# A nanobody against a YbjN domain-containing protein

The starting design was a nanobody that met its target, a YbjN domain-containing protein from Gleimia hominis, with all three CDR loops. The structures here are models, and every effect on binding is a prediction drawn from them, not a measurement.

Target sequence: MSVKEVTKPRVNKVLKELNVDPIAAEDGSLVAQYVDALISVSVEEHSVIVSTVWRGLFRERADVDKLLPFVNSLNEMFATGRVVATEDKEKSMIVIQSLPIATGLTDSQLKASLQAMLVTSSQLCDEAAARFPHLITWKKD

Starting nanobody: QVQLVESGGGLVQAGGSLRLSCAASGFTVSDYNVYWYRQAPGKEREWVAAIFSVFGYKEYADSVKGRFTISRDNAKNTVYLQMNSLKPEDTAVYYCYVYVDEEYWGQGTQVTVSA

Here is the predicted structure of the unmutated complex.
């Protein structure tokens, strides 16, 4: 098992092995729906960035007012990245995680790391769904 | 002053195509989720398609999936709905919609598909 450069094709292959079927976005990142979120995976010079946007829609004042306190509570339990709220545009909860890739990773390191990041994203989105179950209206069902 | 102005509606034969435009002002279309809805006479308004602020992710109602394509041109601050393989049941007034600080609807554009 050799350490190899982390490339977008390697990341794409691993995501497909993890049952995430991404497409290229306008900015060249790999984007997919994953659970009740949208995920972007960006391969940067020194890191892989996983951005997870929970798809709950924050519209009513009562829900909007709870967003920042909720995001803060998630950050109290989350050590490997950050959770942010966007308020001056579409109001969203975003989980941001970074994987350093230095001189490269083995195939098993890359897969284990991406899998762990996806599990974390899913867990934080499950907390959001538990707190705001009424905000998952984007499915229209 | 958020404003949405639809255009591009008209009369078309079944199997034909139309492209609707939603020109937006008072907000940046890439910063918000922008939606197309439609309402046929005597029916409730129904969702058709959405383009999301995040990543430009696109979503469609099952009834139009594979036939309609939503897109945006950030330079023109405009959202489009390309409608192909049109059916008589697509006949409706089409509205674009955004939620910024409250709901905003366009005035709508009529699409009529003849058999």
């Amino acid at each position: 098992m050799s350490v190899k450069e982390v490339t977008k094709p390697r990341v794409n292959k691993v995501l497909k092995e993890l049952n995430v079927d991404p497409i290229a976005a306008e900015d060249g990142s790999l984007v997919a729906q994953y659970v009740d979120a949208l995920i972007s995976v960006s391969v940067e010079e020194h890191s892989v960035i996983v951005s997870t946007v929970w798809r709950g829609l924050f519209r009513e004042r009562a829900d909007v007012d709870k967003l920042l306190p909720f995001v803060n509570s998630l950050n109290e339990m989350f050590a490997t990245g950050r959770v942010v709220a966007t308020e001056d545009k579409e109001k969203s909860m975003i989980v941001i995680q970074s994987l350093p890739i230095a001189t490269g990773l083995t195939d098993s390191q890359l897969k284990a790391s991406l899998q762990a990041m996806l599990v974390t994203s899913s867990q934080l989105c499950d907390e959001a769904a538990a707190r705001f179950p009424h905000l998952i209206t984007w499915k229209k069902d | 002053q958020v404003q949405l102005v639809e255009s591009g509606g008209g009369l078309v034969q079944a199997g034909g195509s139309l492209r609707l435009s939603c020109a937006a002002s008072g907000f940046t279309v890439s910063d918000y989720n922008v939606y197309w809805y439609r309402q046929a006479p005597g029916k409730e308004r129904e969702w058709v398609a959405a383009i999301f602020s995040v990543f430009g992710y696109k979503e469609y109602a099952d009834s139009v999936k594979g036939r309609f394509t939503i897109s945006r041109d950030n330079a023109k601050n405009t959202v489009y709905l390309q409608m192909n393989s049109l059916k008589p049941e697509d006949t409706a007034v089409y509205y674009c919609y955004v939620y910024v600080d409250e709901e905003y609807w366009g005035q709508g554009t009529q699409v009529t598909v003849s058999a």

Numbering is sequential along each chain, not by an antibody scheme. In CDR1, D31, Y32 and N33 lay along the target loop carrying K89 and E90, while Y35 hydrogen-bonded to target R59. In CDR2, V54, F55 and Y57 covered a largely hydrophobic strand surface formed by target V31, L38, S40 and V53. Binder F52 rested against target R55, which also formed a salt bridge with binder E59. From CDR3, Y99 reached target R59.

Each mutant carried one mutation in the nanobody and was compared with the template, the leading design at that point.

## The E90 loop and the strand surface

The first mutation was N33→H. The asparagine touched target E90 and hydrogen-bonded to it through its own backbone. Computed binding went up, and this mutant became the template. Histidine kept the same contacts, so they do not explain the gain, though its flat, polar ring may have fitted better beside the glutamate.

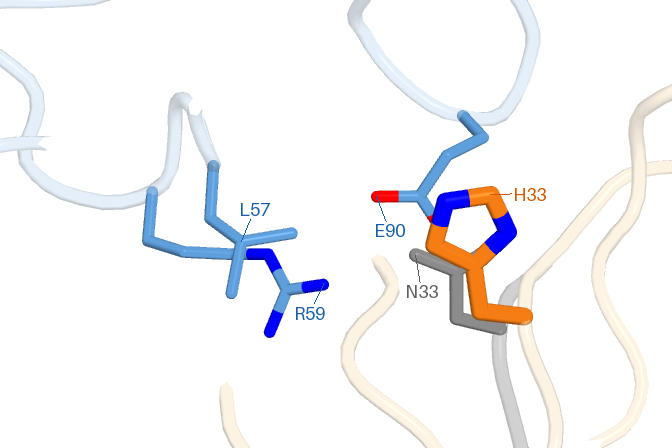
N33→H near target L57, R59 and E90, with the old side chain in gray, the new one in orange and target residues in blue. Only one of the repeated predictions is pictured each time, with dashes for its possible hydrogen bonds; the text goes by what most predictions agree on, which may be fewer bonds.

Y57→K replaced a CDR2 tyrosine that lay against target V31 and L38. The mutant was expected to be a far weaker binder and was dropped. It could not be placed reliably on the target. A flexible, charged lysine was probably a poor substitute for a broad ring over these nonpolar side chains.

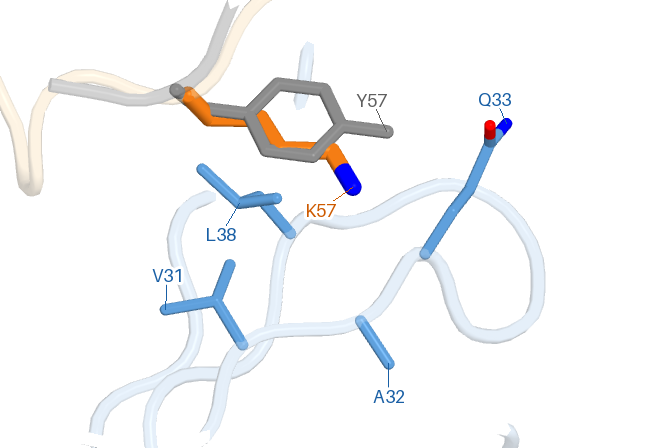
Y57→K with target V31, A32, Q33 and L38.

D31→W changed a residue that touched target K89 and shared a backbone-to-backbone hydrogen bond with target E90. The calculation strongly disfavored it, so D31 stayed. Tryptophan kept those interactions and also reached target D88, while binder H33 gained contact with target L57. The added contacts do not account for the result; possibly a small acid suited the neighboring lysine better than a bulky ring did.

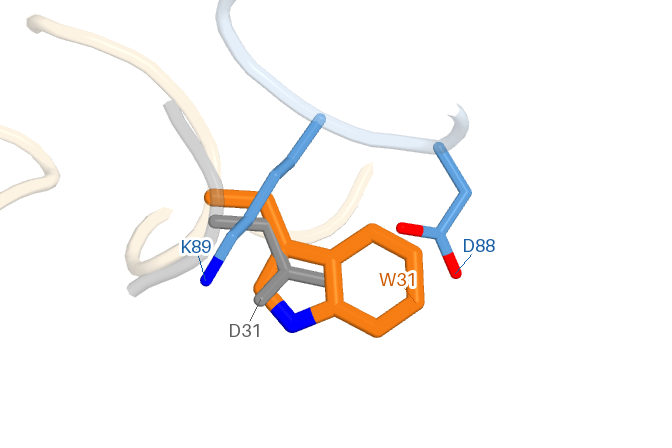
D31→W beside target D88 and K89.

## Around target R55, L57 and R59

In CDR3, Y99→W altered a tyrosine that leaned on target R59 and hydrogen-bonded to its backbone. This mutant came out ahead in the prediction and became the template, now carrying H33 and W99. The hydrogen bond disappeared, but contact with the arginine remained. The larger indole may have offered a better surface for that long, cationic side chain.

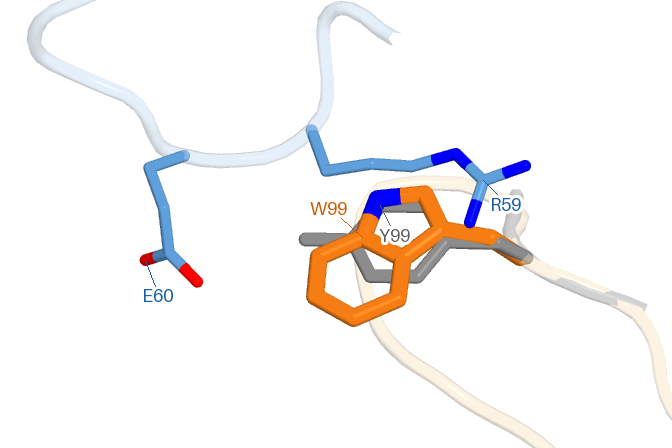
Y99→W with target R59 and E60.

F52→L shrank a CDR2 side chain that sat against target L38 and R55 in the template. The mutation was predicted to boost binding and was carried forward alongside H33 and W99. Leucine only grazed those residues, so added contact was not the explanation. Removing the ring may have let the neighboring residues settle more comfortably.

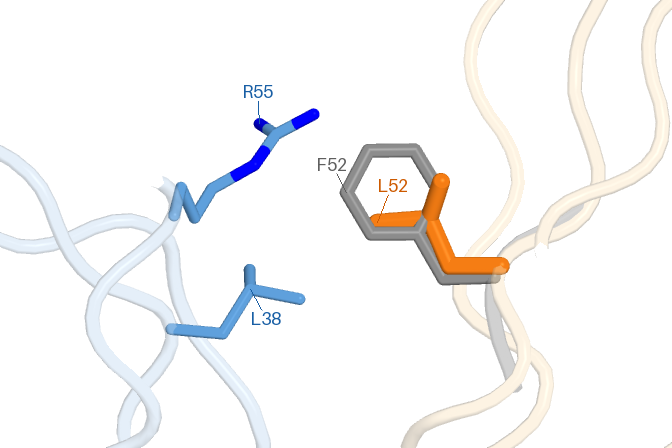
F52→L near target L38 and R55.

H33→Y put a larger ring where histidine touched target E90 and made its backbone hydrogen bond. Computed binding went down, and the template kept H33. Tyrosine preserved both interactions and reached target L57, but a salt bridge that the template had between framework R72 and target E26 was lost. The extra bulk may have nudged the nanobody out of position.

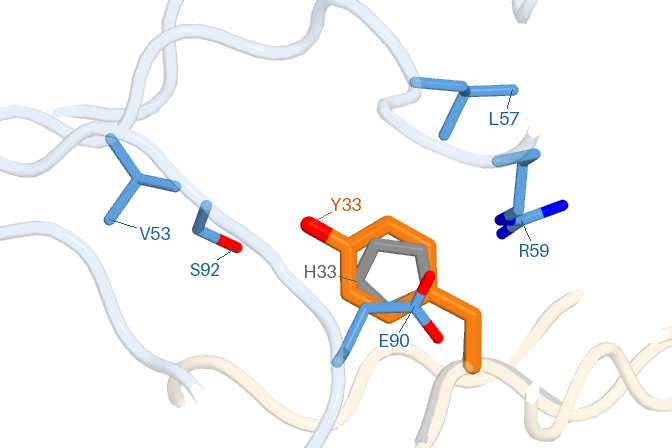
H33→Y among target V53, L57, R59, E90 and S92.

## CDR2 at I23 and L38, CDR1 at K89 and E90

Y57→H tried a smaller, more polar ring in place of the tyrosine, which by then spanned target I23, V31 and L38. The mutant fell far behind in the prediction and was set aside. Of that patch, histidine touched only L38, and the salt bridge from binder R72 to target E26 was lost here too. Aromatic character alone was apparently insufficient without the reach to cover the patch.

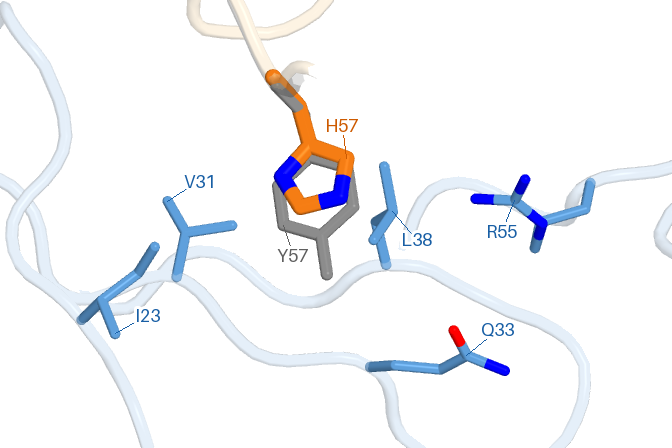
Y57→H with target I23, V31, Q33, L38 and R55.

H33→D exchanged the histidine lying against target E90 for an acid. It was predicted to diminish binding and was not adopted. The contact and backbone hydrogen bond survived, but the aspartate sat close to the glutamate, making charge repulsion a likely cause. Every residue tried here made that hydrogen bond, which suggests that side-chain size and charge distinguished them.

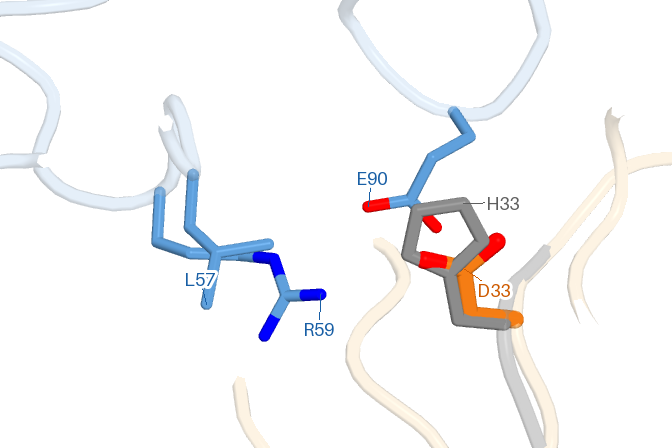
H33→D near target L57, R59 and E90.

Y32→F removed the hydroxyl from a ring resting on target K89 and E90. Computed binding was essentially unchanged, and the template retained Y32. Phenylalanine touched the same residues, suggesting that the hydroxyl contributed little.

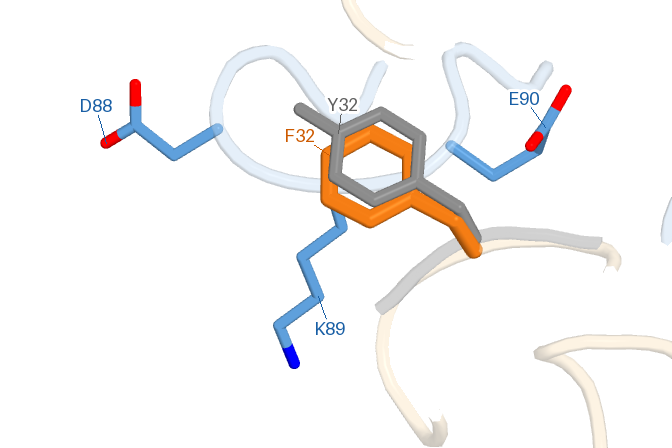
Y32→F beside target D88, K89 and E90.

## CDR2 across the strands

F55→N put a small amide in place of a ring that covered target V31, L38, S40 and V53. The calculation had no real preference, so F55 remained. Asparagine touched target A25 and hydrogen-bonded to target S29 and S40, while binder V54 picked up target L38. These new interactions seem to have offset the lost hydrophobic contact.

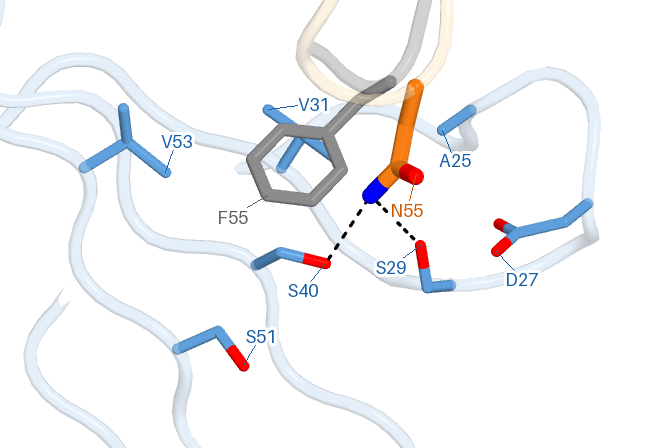
F55→N with target A25, D27, S29, V31, S40, S51 and V53.

Y57→L substituted a branched hydrophobic side chain for the tyrosine over target I23, V31 and L38. Computed binding dropped sharply, and the mutation was discarded. No dependable bound arrangement emerged. Hydrophobicity alone was apparently not enough, perhaps because leucine lacked the ring's length and flat face.

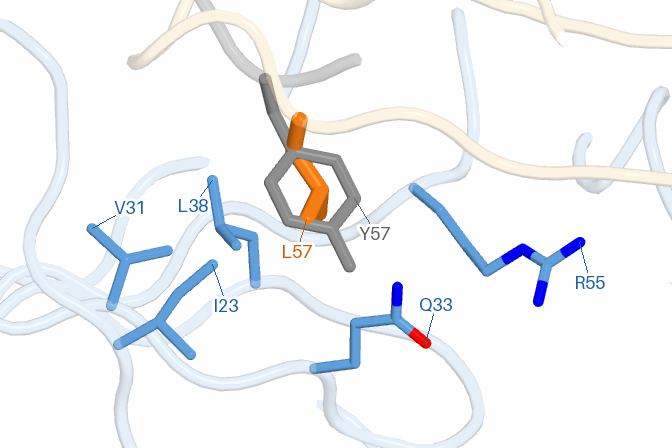
Y57→L with target I23, V31, Q33, L38 and R55.

Y57→R offered a long side chain with a flat, charged tip to the same I23, V31 and L38 patch of the target. This mutant was expected to be a much weaker binder, and Y57 stayed. Its position on the target was uncertain. As with lysine, a positive charge probably suited neither the nonpolar patch nor the nearby target R55.

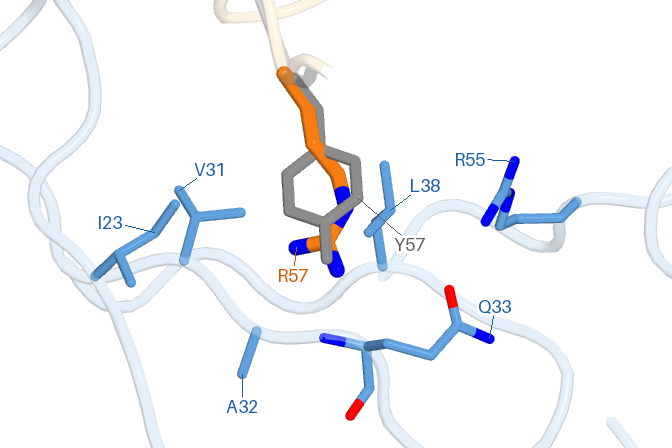
Y57→R, overlaid on the template's pose, with target I23, V31, A32, Q33, L38 and R55.

## The contacts at R59, E26 and K89

Y35→N shortened the CDR1 residue that hydrogen-bonded to target R59. The mutant came out behind in the prediction and was not kept. Asparagine made no consistent contact with the target, most likely because it was too short to reach the arginine.

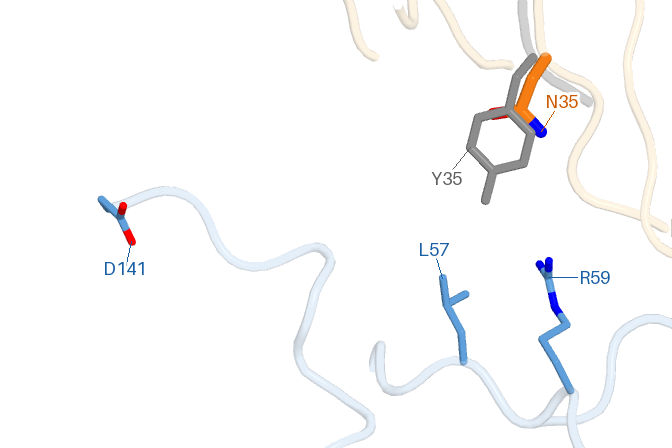
Y35→N near target L57, R59 and D141.

G56→P changed a CDR2 glycine that only brushed target E26. The mutation was predicted to diminish binding greatly, so the glycine stayed. Modeling gave no trustworthy complex. Proline restricts the backbone and may have distorted the turn between binder F55 and Y57.

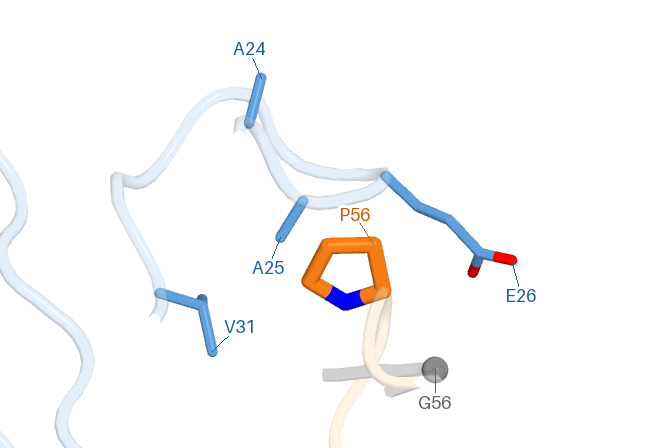
G56→P, overlaid on the template's pose, with target A24, A25, E26 and V31.

Y32→D replaced the ring against target K89 and E90 with a short acid. The calculation heavily disfavored this mutant, leaving the template unchanged. The binding mode could not be established. Since phenylalanine had been tolerated, losing the ring was a plausible cause, as was adding negative charge near target D88 and E90.

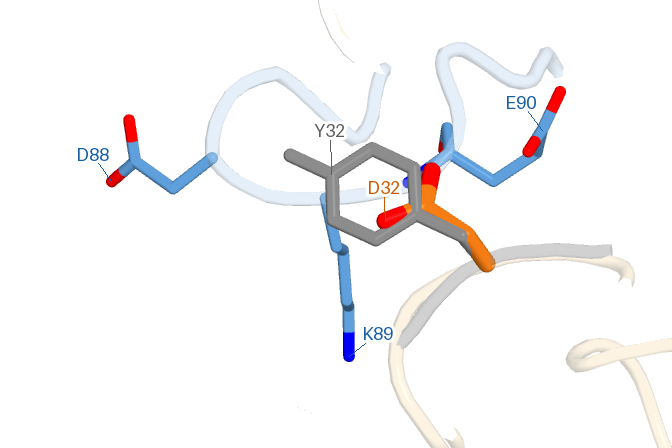
Y32→D, overlaid on the template's pose, with target D88, K89 and E90.

## What the target favored

The best design overall combined N33→H, F52→L and Y99→W. It was expected to be a far stronger binder than the starting nanobody, and its interface was modeled with confidence. Beyond the CDRs, framework W47 touched target D141 and framework R72 paired with target E26.

Final nanobody: QVQLVESGGGLVQAGGSLRLSCAASGFTVSDYHVYWYRQAPGKEREWVAAILSVFGYKEYADSVKGRFTISRDNAKNTVYLQMNSLKPEDTAVYYCYVWVDEEYWGQGTQVTVSA

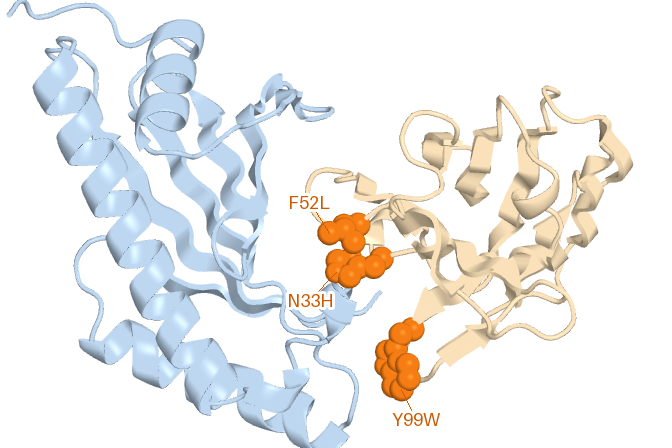
The final complex, with the target in pale blue, the nanobody in pale orange and the side chains that differ from the start as orange spheres.

On the target's strands, the predictions favored tyrosine at binder position 57, covering target I23, V31 and L38, with glycine before it and leucine over phenylalanine at 52. Position 55 accepted either phenylalanine or a hydrogen-bonding asparagine. Along the target's K89–E90 loop, they favored aspartate at binder position 31, tyrosine or phenylalanine at 32 and histidine at 33. Target R59 was best served by binder Y35 and W99. The salt bridge from binder E59 to target R55 was present in both the starting and final designs, but was never tested by mutation.

The predictions argued against smaller or charged replacements for binder Y57, proline at 56, a short side chain at 35, acids at 32 or 33, and extra bulk at 31 or 33.